Engineer: The target is a TfoX/Sxy family protein from Pseudomonadota, possibly just one domain of it, and the binder is an antibody Fv.

Target: MRSALASRKGIVEKKMFGGYCWMLNGNMLCGVEVGRFMFRVGPTLEPAALARPGASPMDITGRPMRGFVWVSAPNALGADLDRWIDLASEYVGALPSK

Starting design: VH: EVQLQQSGPELVKPGASVKMSCKASGYTFTNHFMHWVKQKPGQGLEWIGYISILLDRTKYNEKFKGKATLTSDKSSSTAYMELSSLTSEDSAVYYCARLSVESYWGQGTLVTVSA VL: DIVMTQSPATLSVTPGDRVSLSCRASQSIIILLHWYRQKSHESPRLLIKYATTLESGIPSRFSGSGSGSDFTLSINSVEPEDVGVYYCQNDWDSVITFGSGTKLEIK

The predicted pose of the binder on its target:
Amino acid sequence: MRSALASRKGIVEKKMFGGYCWMLNGNMLCGVEVGRFMFRVGPTLEPAALARPGASPMDITGRPMRGFVWVSAPNALGADLDRWIDLASEYVGALPSK
Amino acid sequence: EVQLQQSGPELVKPGASVKMSCKASGYTFTNHFMHWVKQKPGQGLEWIGYISILLDRTKYNEKFKGKATLTSDKSSSTAYMELSSLTSEDSAVYYCARLSVESYWGQGTLVTVSA
Amino acid sequence: DIVMTQSPATLSVTPGDRVSLSCRASQSIIILLHWYRQKSHESPRLLIKYATTLESGIPSRFSGSGSGSDFTLSINSVEPEDVGVYYCQNDWDSVITFGSGTKLEIK
Repeated sequence: MRSALASRKGIVEKKMFGGYCWMLNGNMLCGVEVGRFMFRVGPTLEPAALARPGASPMDITGRPMRGFVWVSAPNALGADLDRWIDLASEYVGALPSK
Repeated sequence: EVQLQQSGPELVKPGASVKMSCKASGYTFTNHFMHWVKQKPGQGLEWIGYISILLDRTKYNEKFKGKATLTSDKSSSTAYMELSSLTSEDSAVYYCARLSVESYWGQGTLVTVSA
Repeated sequence: DIVMTQSPATLSVTPGDRVSLSCRASQSIIILLHWYRQKSHESPRLLIKYATTLESGIPSRFSGSGSGSDFTLSINSVEPEDVGVYYCQNDWDSVITFGSGTKLEIK
């Protein structure tokens, strides 16, 4: 993921507990931790994103994170990673910059 | 409004190459894939591949590896497809399209390969 | 690659008929299936996304059903403007495949 997003305009990498997070124009786009990826697809697309292989609802502290999904690592590699980033960037790219 | 404006028809000889364009407007070009689709006269739709402008990555249908090359120019919001070593089997309409959450298609570029 | 099989290849109908078009995937794709209509000399137009969701601006006489590997596009009262070729598209992974199409024509 890092090499795929490196030097892209508006992308900033942030180190987080247990992994990394990438921001697009100040808004969280995606992240990675051991064994899984996180993608911010937005509340409208969340149900459709959850239909994809390896996707599950994101729940950080027993509270659902609306518009965010976990994707198991095997289902988010190679061109599947490209597709997940595309879905997330469509939503996050339309958000106001922070 | 989103628009994908493709370059005009091409009449080319066997063995030559052709490069066609797809100019995008009405959205942020770098945030979306551009897909390319082939349609031979009277036949169905065949996916060629995509280019991810954000990731600077391509993926091809195996049938089109070595035949099609996808590139883009961010400064002009234009995607390109080049077809090499043309044969009569390459005579078709070629579409550029966004196929993610929303669907937008160019008007198509007719390529005719004739001796 | 996931093979999308459409039937029938051609469907001849009278305006006002209710019709159903079939699309079968070679493996389960859950609801990751979209329907397009292509009129003569035009680009394809999205009708239904994610098996059942009607695209904005598409008449309510169109509907989609199914999940897994068997999907149906229904038109509850065919109008002359519905003539064209209908394609299903899988959206399971990074490899896009289309069905061979169902041609809808008026008797």

Where does the antibody sit?

Analyst: Mostly on helices. The heavy chain lies along the target's Asp82 to Glu90 stretch and reaches toward Ala4, Leu5 and Arg8. The light chain covers Ala48 to Pro53 and meets Arg83. Structures and changes in binding all come from prediction, not laboratory measurement. Numbering runs sequentially along each chain, and residues without a heavy or light label are the target's.

Engineer: The first trial is light I30F/Y50F. Light Ile30 in CDR-L1 rests on Ala51, and light Tyr50 in CDR-L2 on Ala48. What happens?

Analyst: Predicted affinity decreases sharply, and no reliable pose emerges. The added ring may crowd Ala51, or the lost hydroxyl may matter, but the swaps cannot be separated.

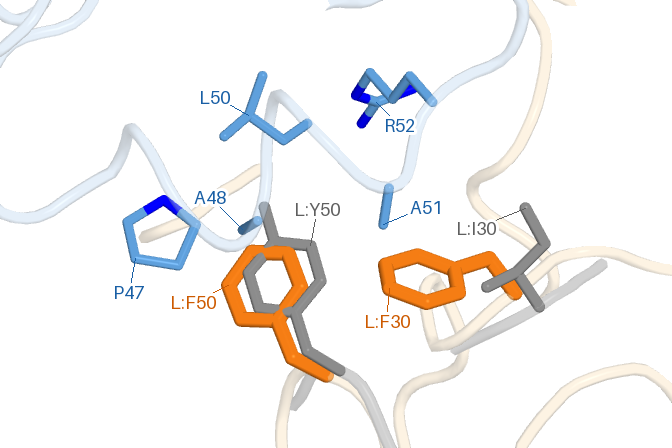
Light I30F/Y50F overlaid on the earlier pose near Ala48 and Ala51, with old side chains gray, new ones orange and target residues blue. The close-ups each come from a single predicted structure, whose polar contacts are dashed; the description keeps to bonds found in a majority of the models.

Engineer: What about heavy L54F with light I30T? Heavy Leu54 in CDR-H2 makes a backbone hydrogen bond to Arg8, and light Ile30 touches Ala51.

Analyst: Predicted affinity increases, making this the best design so far. Heavy Phe54 settles against Leu5, Arg8, Leu24, Leu29, Ile85 and Ser89, while light Thr30 hydrogen-bonds to the Ala51 backbone. Burying a ring in a largely hydrophobic pocket and satisfying a backbone group could both help.

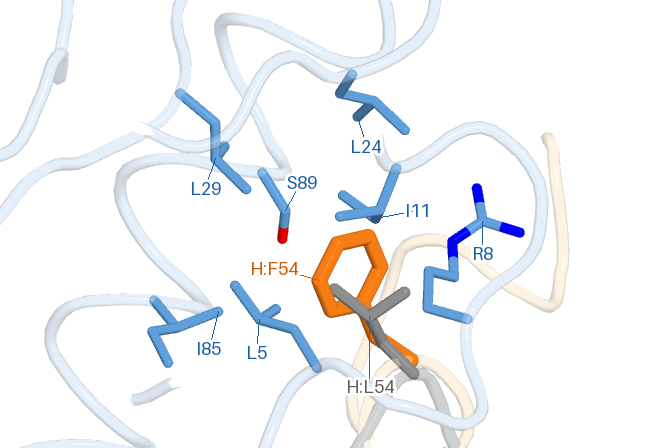
Heavy L54F among Leu5, Arg8, Leu24, Leu29 and Ile85.

Engineer: With both carried forward, what does heavy F54P/S100H do? Heavy Phe54 occupies that pocket, and heavy Ser100 in CDR-H3 hydrogen-bonds to Glu90.

Analyst: It decreases predicted affinity. Heavy Pro54 touches only Arg8. Heavy His100 packs against Arg83 and hydrogen-bonds to Asp86, but that probably cannot make up for the vacated pocket.

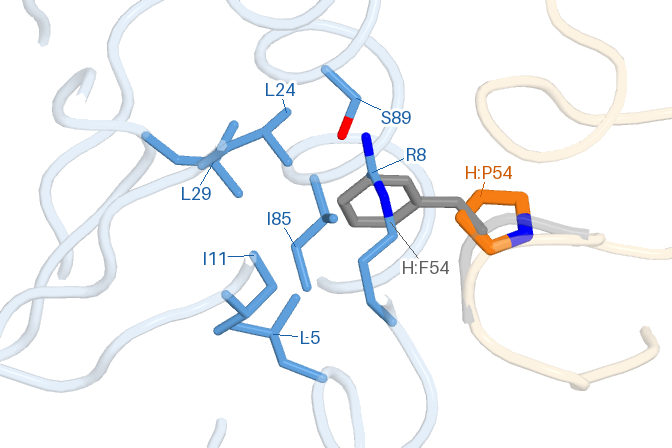
Heavy F54P beside Leu5, Arg8 and Ile85.

Engineer: And heavy L55F alone? Heavy Leu55 in CDR-H2 lies against Ala4, Asp82 and Ile85.

Analyst: Predicted affinity decreases. The ring finds the same partners, while hydrogen bonds from heavy Asn31 to Ser89 and heavy Tyr50 to Asp82 disappear, and heavy Phe54 leaves Leu24. In this setting, the extra bulk seems to displace its neighbours.

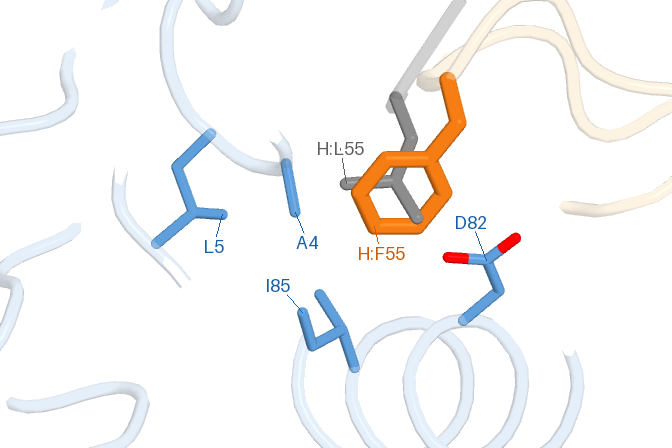
Heavy L55F with Ala4, Leu5, Asp82 and Ile85.

Engineer: Light Tyr50 now spans Leu45 and Ala48. How does light Y50I fare?

Analyst: There is a decrease in predicted affinity. Light Ile50 keeps Ala48 but misses Leu45, suggesting that the ring's reach is useful.

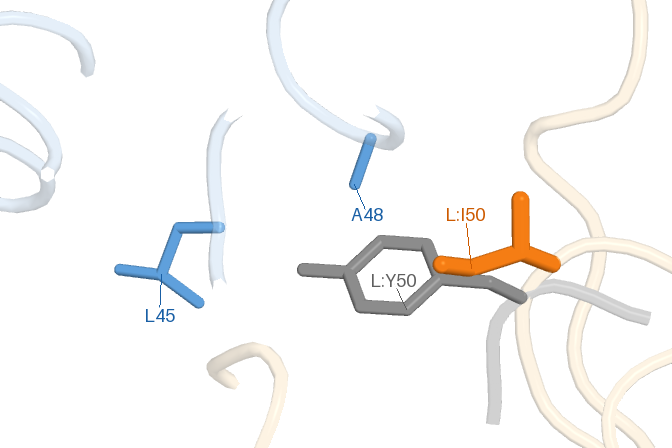
Light Y50I facing Leu45 and Ala48.

Engineer: What about light I31L, where the CDR-L1 isoleucine touches Ala51?

Analyst: Predicted affinity is about the same, so the swap is not kept. Light Leu31 touches both Ala48 and Ala51. This shallow surface apparently accepts either aliphatic shape.

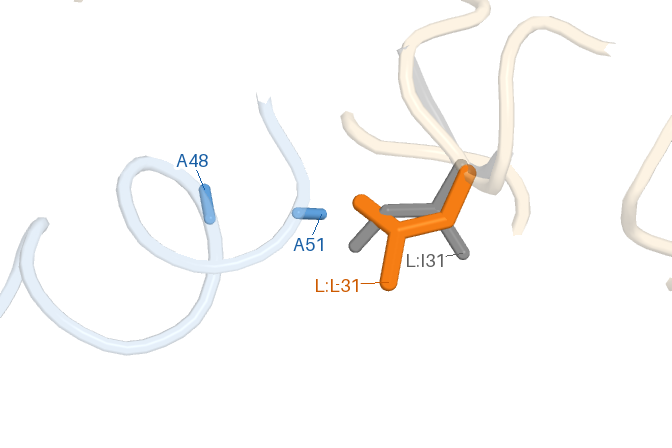
Light I31L next to Ala48 and Ala51.

Engineer: Next is heavy H32F/L55D. Heavy His32 in CDR-H1 leans on Glu90, and heavy Leu55 on Ala4, Asp82 and Ile85.

Analyst: Predicted affinity decreases steeply, with no dependable placement of the antibody. An aspartate among hydrophobic residues and beside Asp82 is a plausible cause, though losing the polar histidine could contribute.

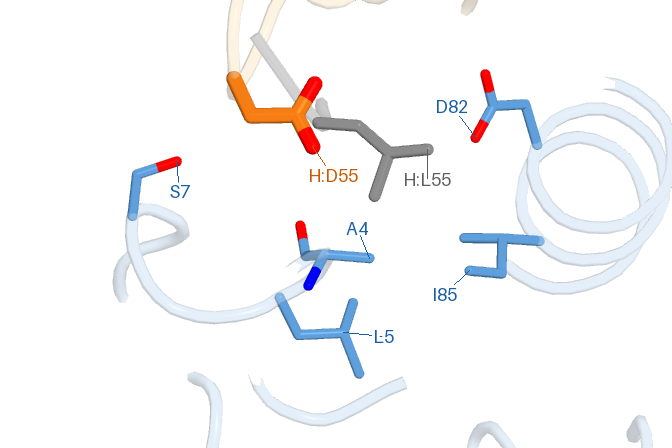
Heavy L55D overlaid on the earlier pose near Ala4, Asp82 and Ile85.

Engineer: Suppose heavy L55F comes with light T30A. Heavy Leu55 has those same partners, and light Thr30 bonds to the Ala51 backbone.

Analyst: The decrease in predicted affinity is large. Heavy Phe55 disturbs its neighbours as before, and light Ala30 only grazes Ala51. Since this fares worse than heavy L55F alone, the threonine's hydrogen bond probably matters.

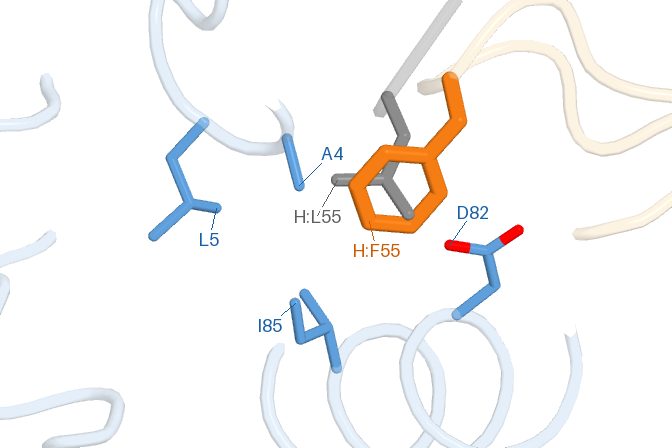
Heavy L55F against Ala4, Asp82 and Ile85.

Engineer: How about heavy V101H with light D93K? Heavy Val101 in CDR-H3 contacts Leu45 and Glu90, while light Asp93 in CDR-L3 just brushes Asp80.

Analyst: Predicted affinity holds roughly level, and neither is kept. Light Lys93 forms a salt bridge with Asp80 and touches Pro53. Heavy His101 retains Leu45 but loses Glu90, and light Trp92 loses its backbone bond to Arg52. Gains and losses may cancel.

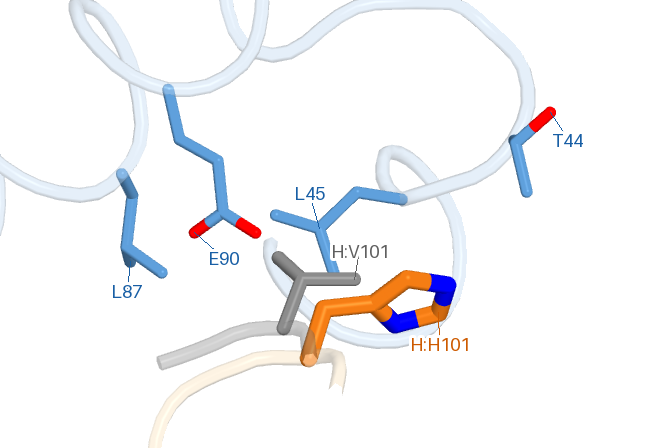
Heavy V101H near Leu45 and Glu90.

Engineer: And heavy L55F/D56Y? Heavy Leu55 still sits on Ala4, Asp82 and Ile85, and neighbouring heavy Asp56 hydrogen-bonds to Ser7.

Analyst: Predicted affinity decreases. Heavy Phe55 keeps the leucine's partners, and heavy Tyr56 finds no stable contact. The losses nearby match those of heavy L55F alone, so the tyrosine apparently repairs nothing.

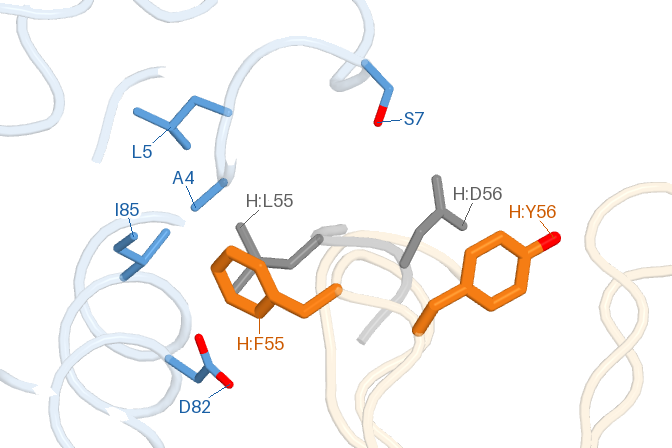
Heavy L55F/D56Y near Ala4, Ser7, Asp82 and Ile85.

Engineer: What follows from heavy L55G with light S94E? Heavy Leu55 covers that same patch, and light Ser94 in CDR-L3 touches Ala79.

Analyst: A large decrease in predicted affinity, and no trustworthy pose. Glycine removes the hydrophobic side chain, while glutamate brings negative charge toward Asp80 and Asp82. Either could be responsible.

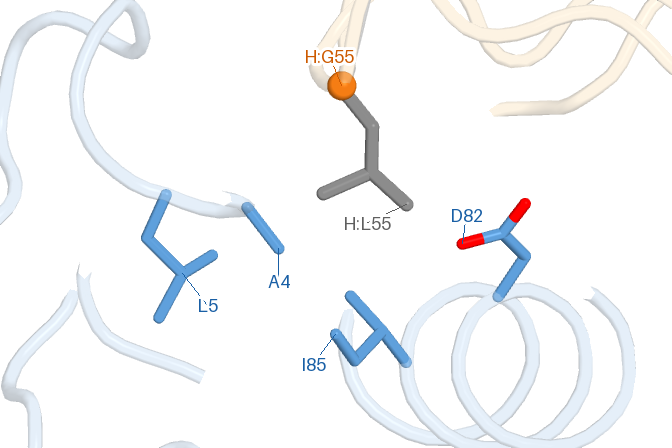
Heavy L55G overlaid on the earlier pose beside Ala4, Asp82 and Ile85.

Engineer: Heavy Phe33 in CDR-H1 presses on Asp82 and Asp86. What does heavy F33L do?

Analyst: Predicted affinity increases, and this becomes the best design so far. Heavy Leu33 packs on Asp86 and makes a backbone hydrogen bond to it, while heavy Arg57 gains one to the Gly78 backbone. The smaller side chain may let the loops seat better on this acidic helix.

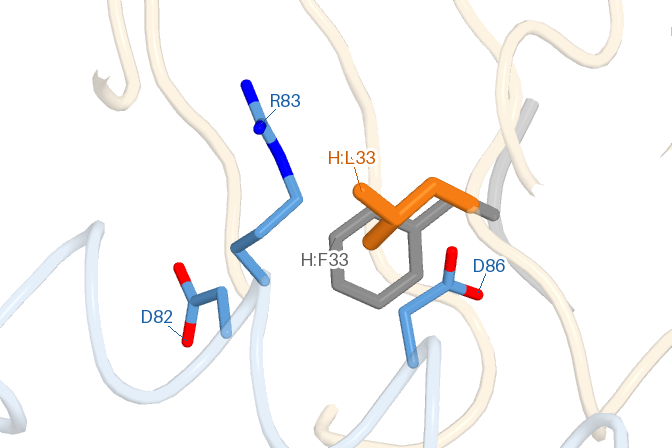
Heavy F33L facing Asp82, Arg83 and Asp86.

Engineer: Building on that, what about heavy T30D? The CDR-H1 threonine hydrogen-bonds to Arg8.

Analyst: Predicted affinity hardly moves, so the threonine stays. Despite the opposite charges, heavy Asp30 only skims Arg8 and forms no salt bridge.

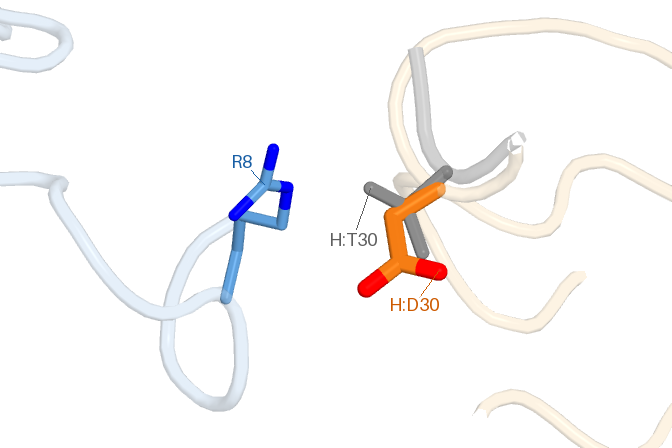
Heavy T30D beside Arg8.

Engineer: The next trial is heavy L55F/E102R. Heavy Leu55 contacts Ala4, Asp82 and Ile85, and heavy Glu102 in CDR-H3 is marginally in touch with Glu90.

Analyst: Predicted affinity increases, and both swaps join the best design so far. Heavy Phe55 now also reaches Leu5 and Leu81, and heavy His32 gains a hydrogen bond to Asp86, although heavy Phe54 gives up Leu24 and Ser89. Heavy Arg102 hardly touches Glu90 but may relieve charge repulsion. The earlier heavy L55F trials all had heavy Phe33, so the ring's changed fortunes could reflect heavy Leu33, the arginine, or both.

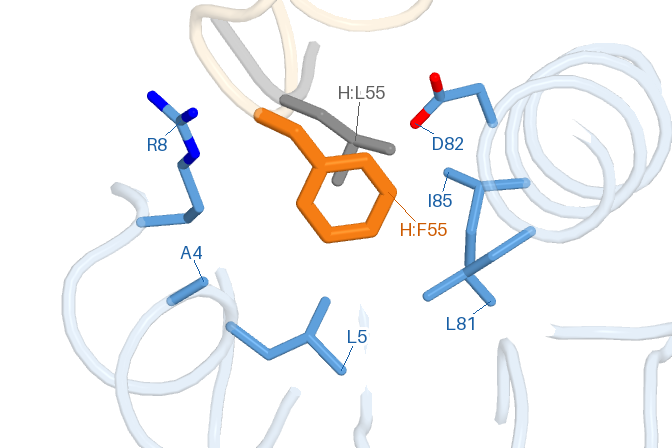
Heavy L55F among Ala4, Leu5, Leu81, Asp82 and Ile85.

Engineer: From there, heavy S100N with light W92F? Heavy Ser100 now hydrogen-bonds to Asp86. Light Trp92 in CDR-L3 rests on Pro53, with a backbone bond to Arg52.

Analyst: Predicted affinity is essentially unchanged, and neither is kept. Heavy Asn100 bonds to the side chain and backbone of Asp86 and touches Leu87. Light Phe92 keeps Pro53 but loses the Arg52 bond, perhaps offsetting that gain.

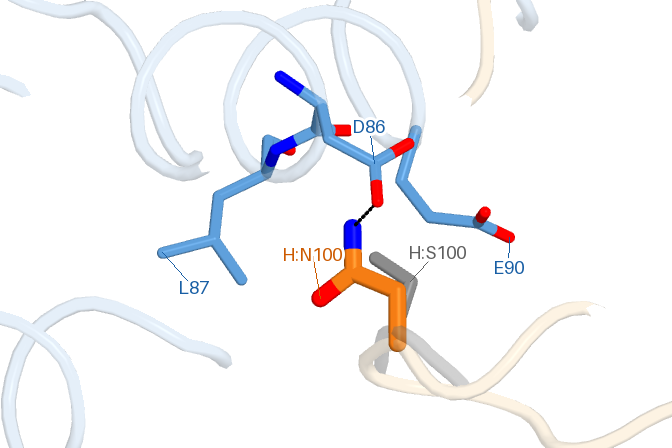
Heavy S100N with Asp86, Leu87 and Glu90.

Engineer: And heavy H32N/I53A? Heavy His32 bonds to Asp86 and lies against Ser89 and Glu90, while heavy Ile53 in CDR-H2 grazes Arg8.

Analyst: Again, predicted affinity stays about level, so neither carries forward. Heavy Asn32 bonds to the side chain and backbone of Asp86, plausibly standing in for the histidine. Heavy Ala53 remains peripheral.

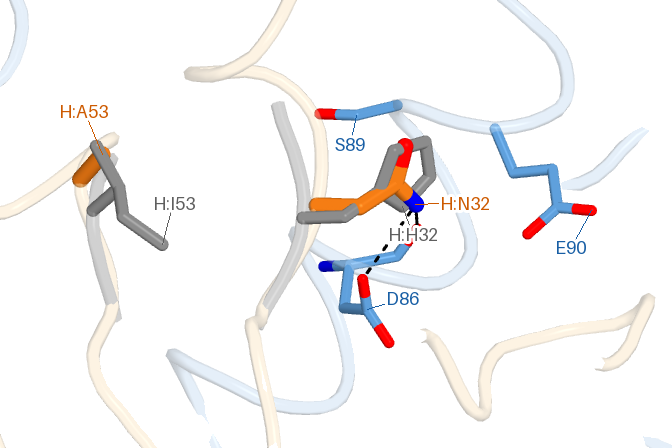
Heavy H32N/I53A, shown with Asp86, Ser89 and Glu90.

Engineer: What about light L32E/W92Y? Light Leu32 in CDR-L1 packs against Arg52, and light Trp92 contacts Arg52 and Pro53.

Analyst: Predicted affinity decreases. Light Glu32 forms a salt bridge with Arg52, but light Asp91 loses its own bridge and backbone bond there. Light Tyr92 keeps only Pro53. The glutamate may simply compete for an arginine that already has a partner.

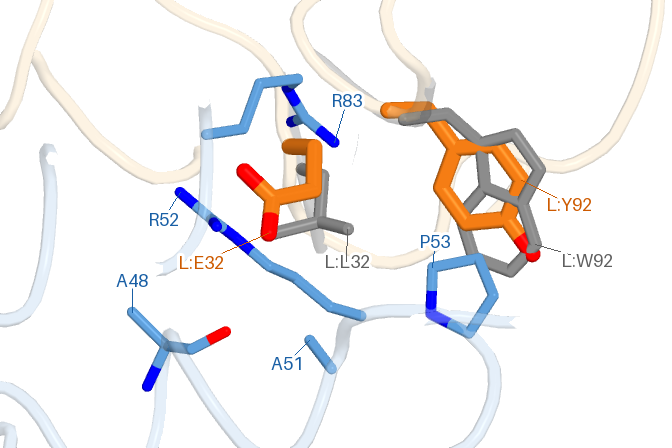
Light L32E/W92Y around Ala51, Arg52 and Pro53.

Engineer: Which design comes out best overall?

Analyst: The one carrying heavy F33L/L54F/L55F/E102R and light I30T. Its predicted affinity is far above the starting design's, though the modelled interface is only moderately confident.

Final design: VH: EVQLQQSGPELVKPGASVKMSCKASGYTFTNHLMHWVKQKPGQGLEWIGYISIFFDRTKYNEKFKGKATLTSDKSSSTAYMELSSLTSEDSAVYYCARLSVRSYWGQGTLVTVSA VL: DIVMTQSPATLSVTPGDRVSLSCRASQSITILLHWYRQKSHESPRLLIKYATTLESGIPSRFSGSGSGSDFTLSINSVEPEDVGVYYCQNDWDSVITFGSGTKLEIK

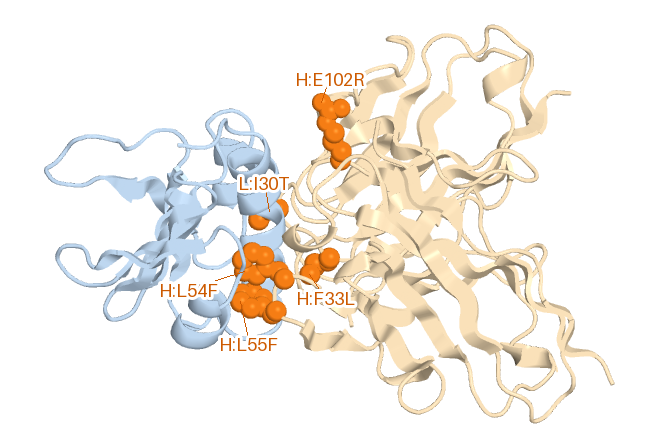
The final complex, with the target pale blue, the binder pale orange and side chains that differ from the start as orange spheres.

Engineer: So what does this target want from a binder?

Analyst: The predictions favor hydrophobic side chains at heavy 54 and 55, covering Ala4, Leu5, Leu81 and Ile85. Phenylalanine suits heavy 54, but at heavy 55 it comes out ahead only alongside heavy Leu33 and heavy Arg102.

Along the acidic helix, they favor leucine over phenylalanine at heavy 33, hydrogen bonds to Asp86 from heavy 32 and 100, and salt bridges from heavy Arg57 to Asp82 and heavy Arg98 to Glu90. On the other side, they favor light Thr30 bonding to the Ala51 backbone, light Tyr50 reaching Leu45, and light Asp91 pairing with Arg52 and Arg83.

They disfavor designs with proline at heavy 54, glycine or aspartate at heavy 55, or a second acid competing for Arg52, though each of those swaps appears only in combination. An added salt bridge or hydrogen bond brings no predicted gain in several trials where existing contacts are lost with it.